User: The target is the gliding motility lipoprotein GldH from a Bacteroidales bacterium: MKKWIYFIVLSCLCCACHHRESIYHQYRHLPQQTWHRQDSLSFDIRIEPHLAAKYQHQAVCYRWQLEEDGWRHYPYQNLMVAVESHCDSVIYRDTIDLMQKGNLPAPCPFRLSADKFPYKVVVYHLMQDESLINLHRLGLEITIQ

The starting design is a 76-residue minibinder: MKIYKPKSEEEVLEYIKEYGEAEVKKEKGYTEYRVKADKDSSELLRDIMILLYWFFGPFRSIVYKEDGYWHIIFEA

Folding the sequences together gives this model.
């Protein structure tokens, strides 16, 4: 008995299996909902040992969550930022638009347990205005590719 | 530091030289800026990277320090 019980259980497991594993997820809050150009947002990357072992050598992706103030909108259609991945003495820098829709699929050259995996990610905005308003926080999520 | 939008590649290099000795080398498909600075300040490196972005637009780069020089390498 029965096979249909197996199908119900398997269907639940398949839905869970389609979910990407998140190995890091942190936010940095912007005081007074303002992002000043001199205020780099720094994410110290710490991966739990059991996740590092489970997904050893697998490629990762960055996912970004930009949250606006609850009452006011960020007034521009673009938010260009530099993303610096600090690996030992080498910095890999990319430029992305946080307002671009969809997953920002910057090809991340990093694999877990490699010597070149970043220990820190630094983000600063590249807009011409020194201060950007109506921004609550920025999230960085690192997922398994 | 005051950061202006450069109007020419010569102006970019002149701005970078305010931090220290600097030069640019262009290869087929790649540009390298070498900046010799006495300081190892992340704020100064950030300002240089912002200046490069304002002139060259979005780019991916590798940055490292060797023999007292910052090396900033990108496709342009």
């Amino acid at each position: 008995m029965k096979k249909w019980i197996y199908f119900i259980v398997l269907s639940c497991l398949c839905c869970a299996c389609h979910h990407r594993e998140s190995i890091y997820h942190q936010y940095r809050h912007l005081p007074q909902q303002t992002w000043h150009r001199q205020d780099s947002l720094s994410f110290d990357i710490r991966i739990e040992p059991h996740l590092a072992a489970k997904y050893q050598h697998q490629a990762v992706c960055y996912r970004w969550q930009l949250e606006e103030d609850g009452w006011r909108h960020y007034p521009y259609q673009n938010l260009m930022v530099a993303v610096e991945s600090h690996c030992d003495s080498v910095i890999y820098r990319d430029t992305i638009d946080l307002m671009q829709k969809g997953n920002l699929p910057a090809p991340c050259p990093f694999r877990l347990s490699a010597d070149k995996f970043p220990y820190k990610v630094v983000v600063y905005h590249l807009m011409q205005d020194e201060s950007l308003i109506n921004l609550h926080r920025l999230g960085l999520e690192i997922t398994i590719q | 530091m005051k950061i202006y939008k450069p109007k020419s590649e010569e102006e970019v290099l002149e701005y970078i030289k305010e931090y220290g000795e600097a030069e640019v080398k262009k290869e087929k498909g790649y540009t390298e800026y070498r900046v010799k600075a006495d300081k190892d300040s992340s704020e100064l490196l950030r300002d240089i990277m912002i200046l490069l972005y304002w002139f060259f637009g979005p780019f991916r780069s590798i940055v490292y320090k060797e023999d007292g020089y910052w090396h900033i390498i990108f496709e342009a």

Where do they meet?

Model: The binder's third strand pairs with the target's strand from Ile91 to Thr95, while its second helix lies against the target's Arg37, Gln38, Met80, Arg93, Tyr124 and Leu126. All structures and binding changes here are computed, not measured.

User: The binder's Lys5 grazes the target's Gln128, and its Tyr53 rests on Met80, Thr95 and Leu126. How do Lys5→Glu and Tyr53→Leu together affect binding?

Model: Negatively, with a large predicted loss. No reliable pose emerges, and neither replacement can be singled out.

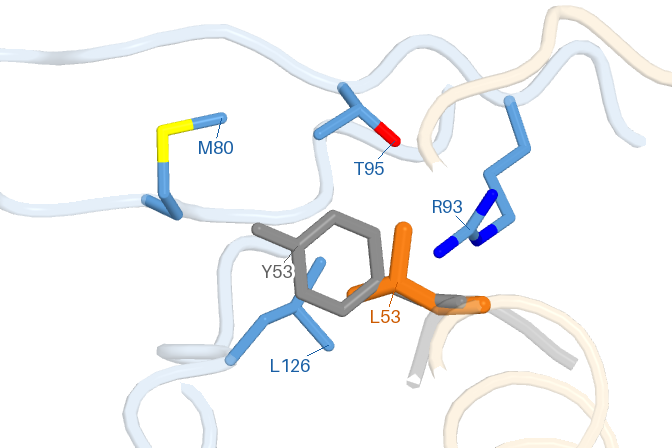
Tyr53→Leu near the target's Met80, Arg93, Thr95 and Leu126, with the old side chain gray, the new orange and target residues blue. In every panel, a dashed line is a polar contact in that particular model; a bond that most other predictions lack is treated as absent in the text.

User: The helix's Met49 leans on the target's Arg93. Is the Met49→Gln mutant a better binder?

Model: Yes, it is predicted to be better, and becomes the best design so far. Gln49 keeps that contact and adds a hydrogen bond to Arg93, so its amide probably suits the charged neighbour better than methionine does.

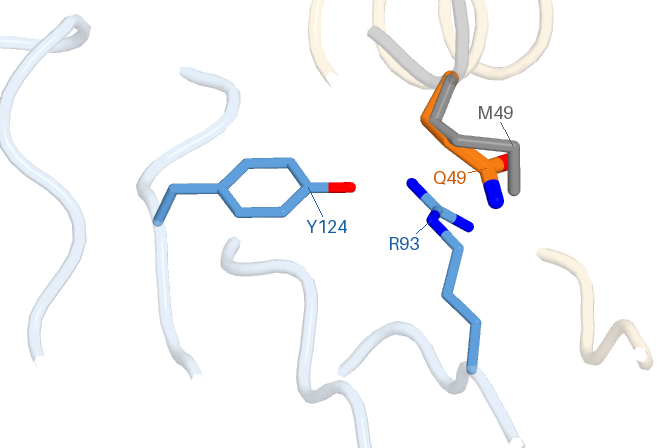
Met49→Gln beside the target's Arg93 and Tyr124.

User: Lys65, on the third strand, only brushes the target's Ser89. Judge Lys65→Phe: does binding drop?

Model: No, predicted binding holds steady, and Lys65 stays. The ring is just as peripheral, and added helix contacts with the target's Leu126 and Gln128 bring no evident benefit.

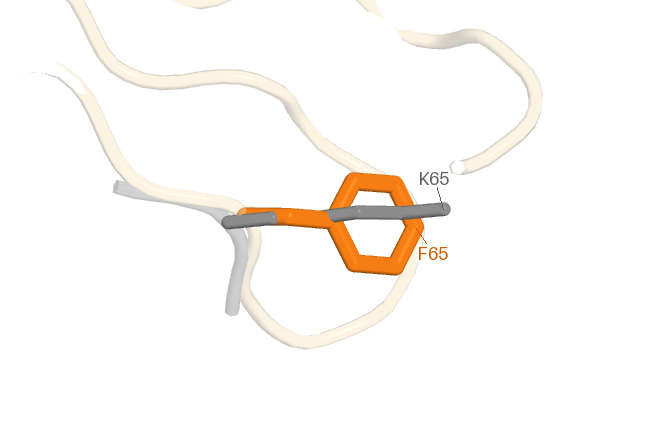
Lys65→Phe, with no target residue close enough to draw.

User: The strand's Arg60 forms a salt bridge with the target's Asp94. Does Arg60→Phe favour or disfavour binding?

Model: Neither, in the prediction, so Arg60 stays. Phenylalanine lies against the target's Tyr92, Arg93 and Asp94, and this broader packing may offset the lost charge pair.

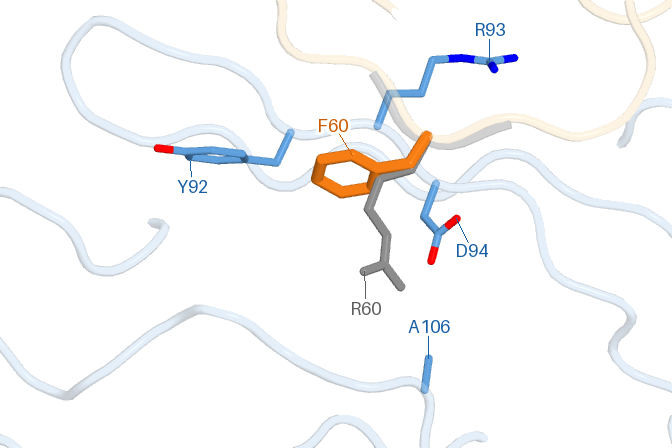
Arg60→Phe near the target's Tyr92, Arg93, Asp94 and Ala106.

User: Ser61 pairs backbone to backbone with the target's Arg93. Does Ser61→Trp strengthen binding?

Model: No, predicted binding gets far weaker, with no dependable pose. The bulky indole probably cannot fit where the strands meet.

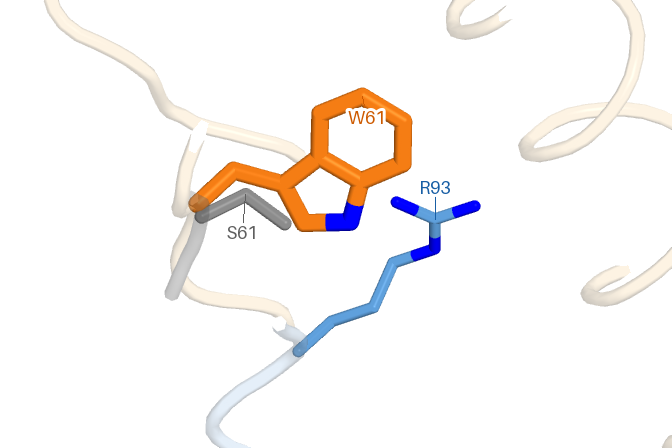
Ser61→Trp beside the target's Arg93.

User: Gln49 hydrogen-bonds to the target's Arg93. Is Gln49→Arg an upgrade?

Model: No, a large predicted downgrade, leaving no trustworthy pose. A long, positive side chain likely crowds and repels Arg93.

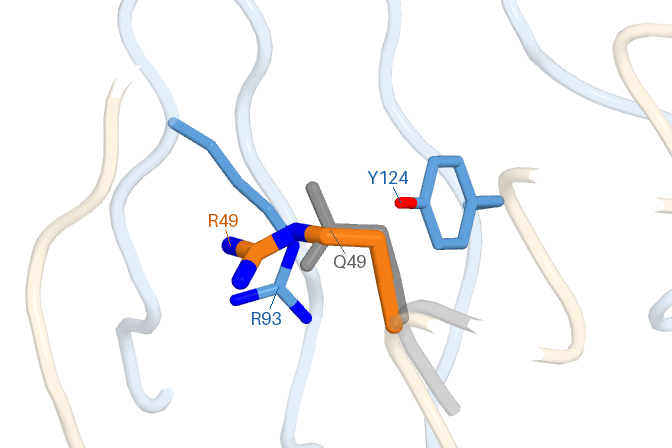
Gln49→Arg, laid onto the earlier design's pose, near the target's Arg93 and Tyr124.

User: Gln49 still has that bond, and the strand's Ile62 touches the target's Tyr92. What's the effect of Gln49→Met with Ile62→Leu?

Model: Negative, by prediction. Leu62 reaches the target's Val90 as well as Tyr92, but Met49 cannot hydrogen-bond to Arg93, and the binder's Phe59 loses contact with that arginine. The earlier comparison of methionine and glutamine suggests position 49 contributes, while leucine's own effect is unknown.

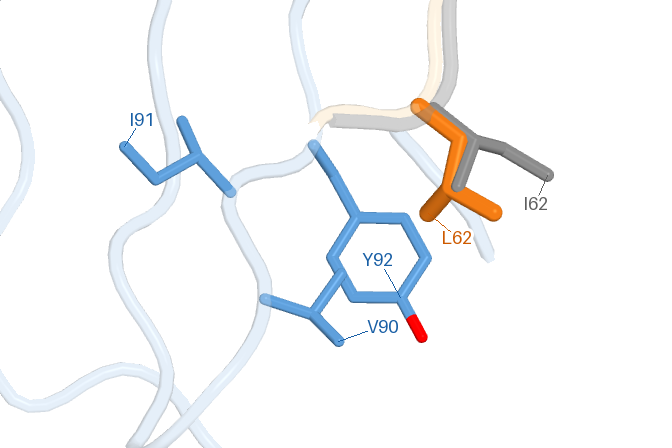
Ile62→Leu near the target's Val90, Ile91 and Tyr92, with the old binder laid onto the new pose.

User: With Gln49 bonded to the target's Arg93, would Gln49→Glu beat the best design so far?

Model: No, they are predicted to be on par, and glutamine stays. Glu49 forms a salt bridge with Arg93, which apparently serves no better than the neutral hydrogen bond.

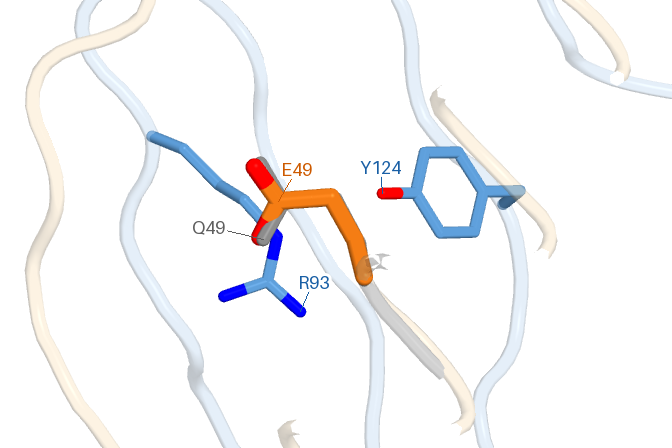
Gln49→Glu beside the target's Arg93 and Tyr124.

User: On the strand, Phe59 touches the target's Arg93 and has a backbone hydrogen bond to Thr95, while Tyr64 touches Val90. Judge Phe59→Met with Tyr64→Ile: does binding drop?

Model: No, predicted binding climbs, and both replacements carry forward. Met59 adds a backbone-to-backbone bond with Thr95, and Ile64 still meets Val90. The binder's Ser61 and the backbone of its Leu45 gain hydrogen bonds to Arg93. Fuller strand pairing may help, though this mutant cannot divide the credit.

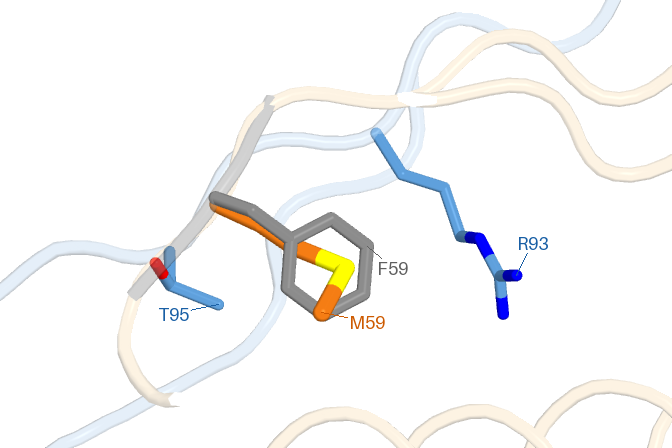
Phe59→Met near the target's Arg93 and Thr95.

User: The helix's Tyr53 sits against the target's Met80 and Leu126. Comment on whether Tyr53→Phe favours binding.

Model: It is expected to neither help nor hurt, so tyrosine stays. Phe53 meets both residues plus Thr95, suggesting the hydroxyl adds little.

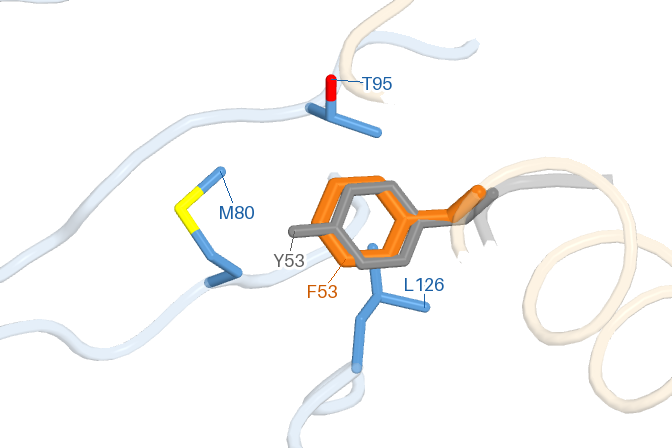
Tyr53→Phe among the target's Met80, Thr95 and Leu126.

User: Ile72, on the fourth strand, hardly reaches the target's Arg93. Does Ile72→Pro strengthen binding?

Model: No, computed binding is far weaker. Pro72 is equally marginal, but the binder's Met59 loses its backbone pairing with the target's Thr95, even as Lys65 gains one with Ser89. Proline lacks a backbone NH and probably distorts the binder's sheet.

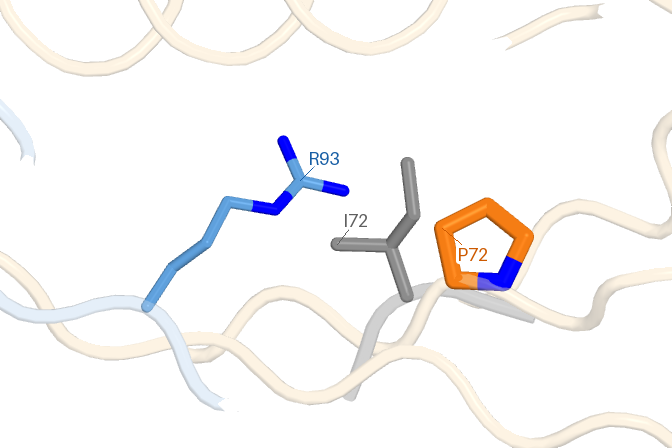
Ile72→Pro near the target's Arg93.

User: The helix's Leu45 hydrogen-bonds through its backbone to the target's Arg93. Is Leu45→Met an upgrade?

Model: No, a predicted downgrade. Met45 makes no lasting target contact, and the binder's Ser61 also loses a hydrogen bond to Arg93. Leucine may help hold the helix in position beside that arginine.

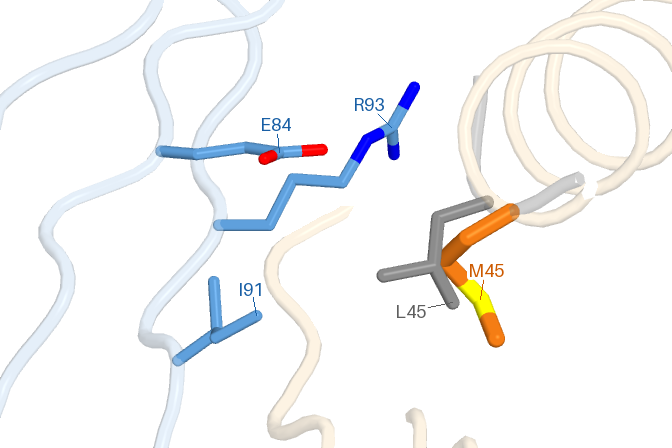
Leu45→Met near the target's Glu84, Ile91 and Arg93.

User: Gln49 now bonds to the target's Arg93 and also touches Tyr124. What's the effect of Gln49→Gly?

Model: Positive, as predicted, making this the best design so far. Gly49's backbone takes up a hydrogen bond to Arg93 as Leu45's lets go, and the binder's Ile50 gains contact with Tyr124. Removing the side chain probably gives the arginine room and lets the helix settle closer.

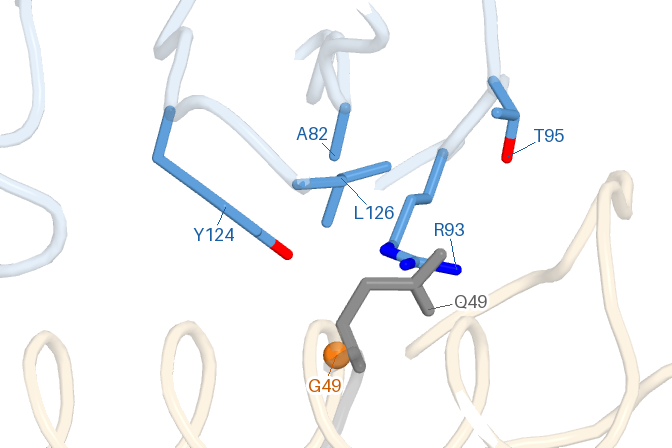
Gln49→Gly near the target's Ala82, Arg93, Thr95, Tyr124 and Leu126.

User: Gly49 has that backbone bond, and Tyr53 covers the target's Met80, Thr95 and Leu126. Is the mutant with Gly49→Ala and Tyr53→Leu a better binder?

Model: No, they are modelled as on par, so neither replacement is kept. Ala49 touches Arg93 and Leu126, and Leu53 retains Met80 and Leu126. The binder's Leu45 regains its bond to Arg93, while Arg46 and Ile50 lose some contacts. Leucine is tolerable here, so its earlier poor showing may reflect Lys5→Glu or the different surrounding residues.

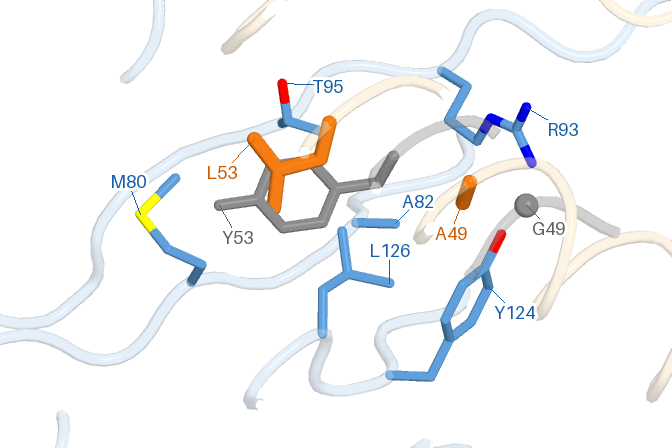
Tyr53→Leu and Gly49→Ala near the target's Met80, Arg93, Thr95 and Leu126.

User: Tyr53 keeps those same partners in the Gly49 design. Judge Tyr53→Phe here: does binding drop?

Model: No, it holds steady in the prediction, and tyrosine remains. Phe53 preserves the contacts, so the hydroxyl again looks dispensable.

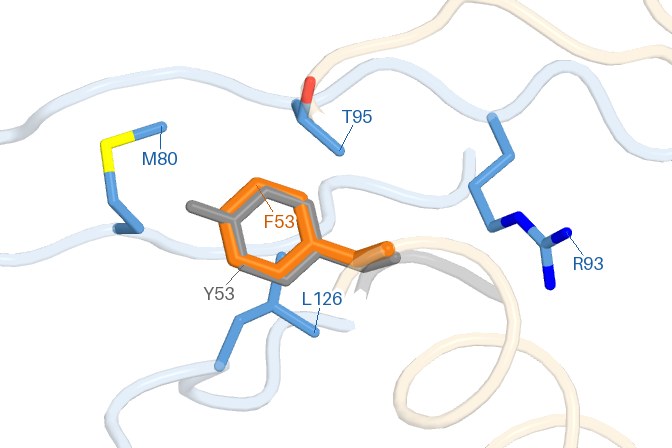
Tyr53→Phe near the target's Met80, Arg93, Thr95 and Leu126.

User: Met59 pairs with the backbone of the target's Thr95, and Val63 both pairs with and rests on Ile91. Do Met59→Gln and Val63→Arg together favour or disfavour binding?

Model: They are predicted to disfavour it. Gln59 loses the bonds to Thr95, and Arg63, though still paired with Ile91, brings positive charge close to the target's Arg93. Frayed pairing, repulsion or both could be responsible.

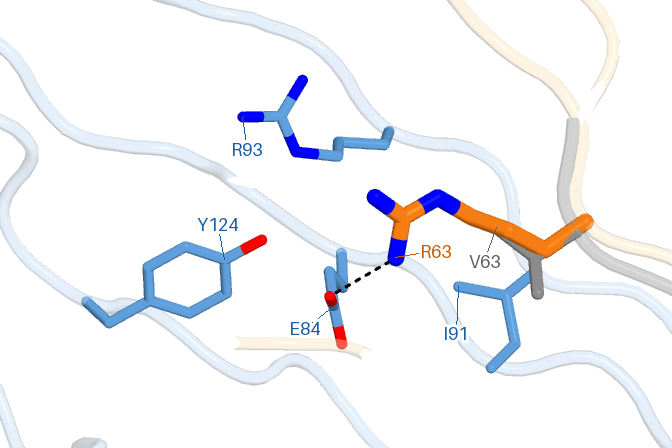
Val63→Arg near the target's Glu84, Ile91, Arg93 and Tyr124.

User: Tyr53 lies on the target's Met80, Thr95 and Leu126, while Ile64 now just skims Ser89 and Val90. Does Tyr53→Phe with Ile64→Tyr strengthen binding?

Model: No, predicted binding stays about the same, and neither is adopted. Phe53 keeps the same partners and Tyr64 remains peripheral. Since Tyr53→Phe alone is neutral, position 64 seems to matter little, which points to Met59 for the earlier joint gain.

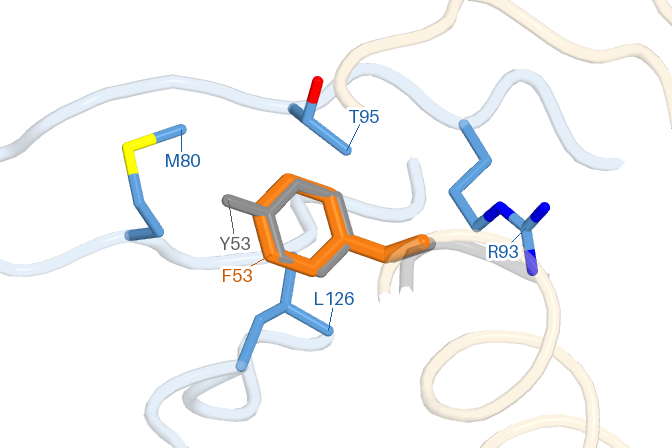
Tyr53→Phe beside the target's Met80, Arg93, Thr95 and Leu126.

User: Which design is best overall?

Model: The one carrying Met49→Gly, Phe59→Met and Tyr64→Ile. It is predicted to bind far better than the start, with a confidently modelled interface.

Its sequence is: MKIYKPKSEEEVLEYIKEYGEAEVKKEKGYTEYRVKADKDSSELLRDIGILLYWFFGPMRSIVIKEDGYWHIIFEA

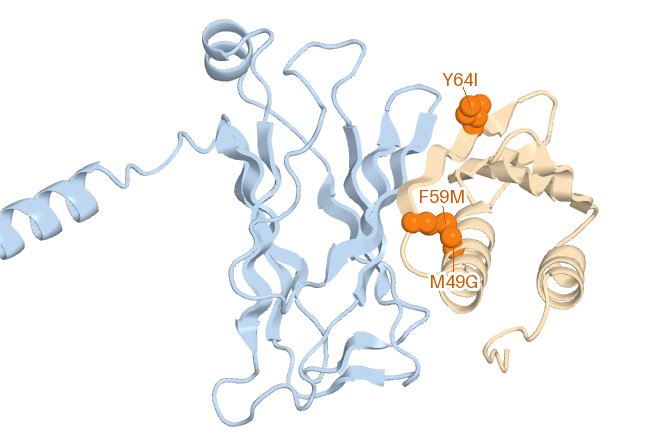
The whole final complex, with the target pale blue, the binder pale orange and side chains that differ from the start as orange spheres.

User: What does this target want from a binder?

Model: The predictions favour a strand paired with the target's Ile91, Arg93 and Thr95 through the binder's Val63, Ser61 and Met59, with Ile62 against Tyr92. Position 60 accepts either arginine for the target's Asp94 or an aromatic ring, and positions 64 and 65 seem permissive.

On the helix, they favour leucine at 45 and room for the target's Arg93 at 49, where glycine does best among single replacements, followed by glutamine or glutamate. Position 53 suits a hydrophobic side chain against the target's Met80 and Leu126, with no need for a hydroxyl. The binder's Arg46, Ile50 and Trp54 also contact the patch formed by Arg37, Gln38, Tyr124 and Leu126, though no mutant tests them.

The predictions argue against positive charge near the target's Arg93, a bulky residue at binder position 61, and proline in the supporting strand at 72.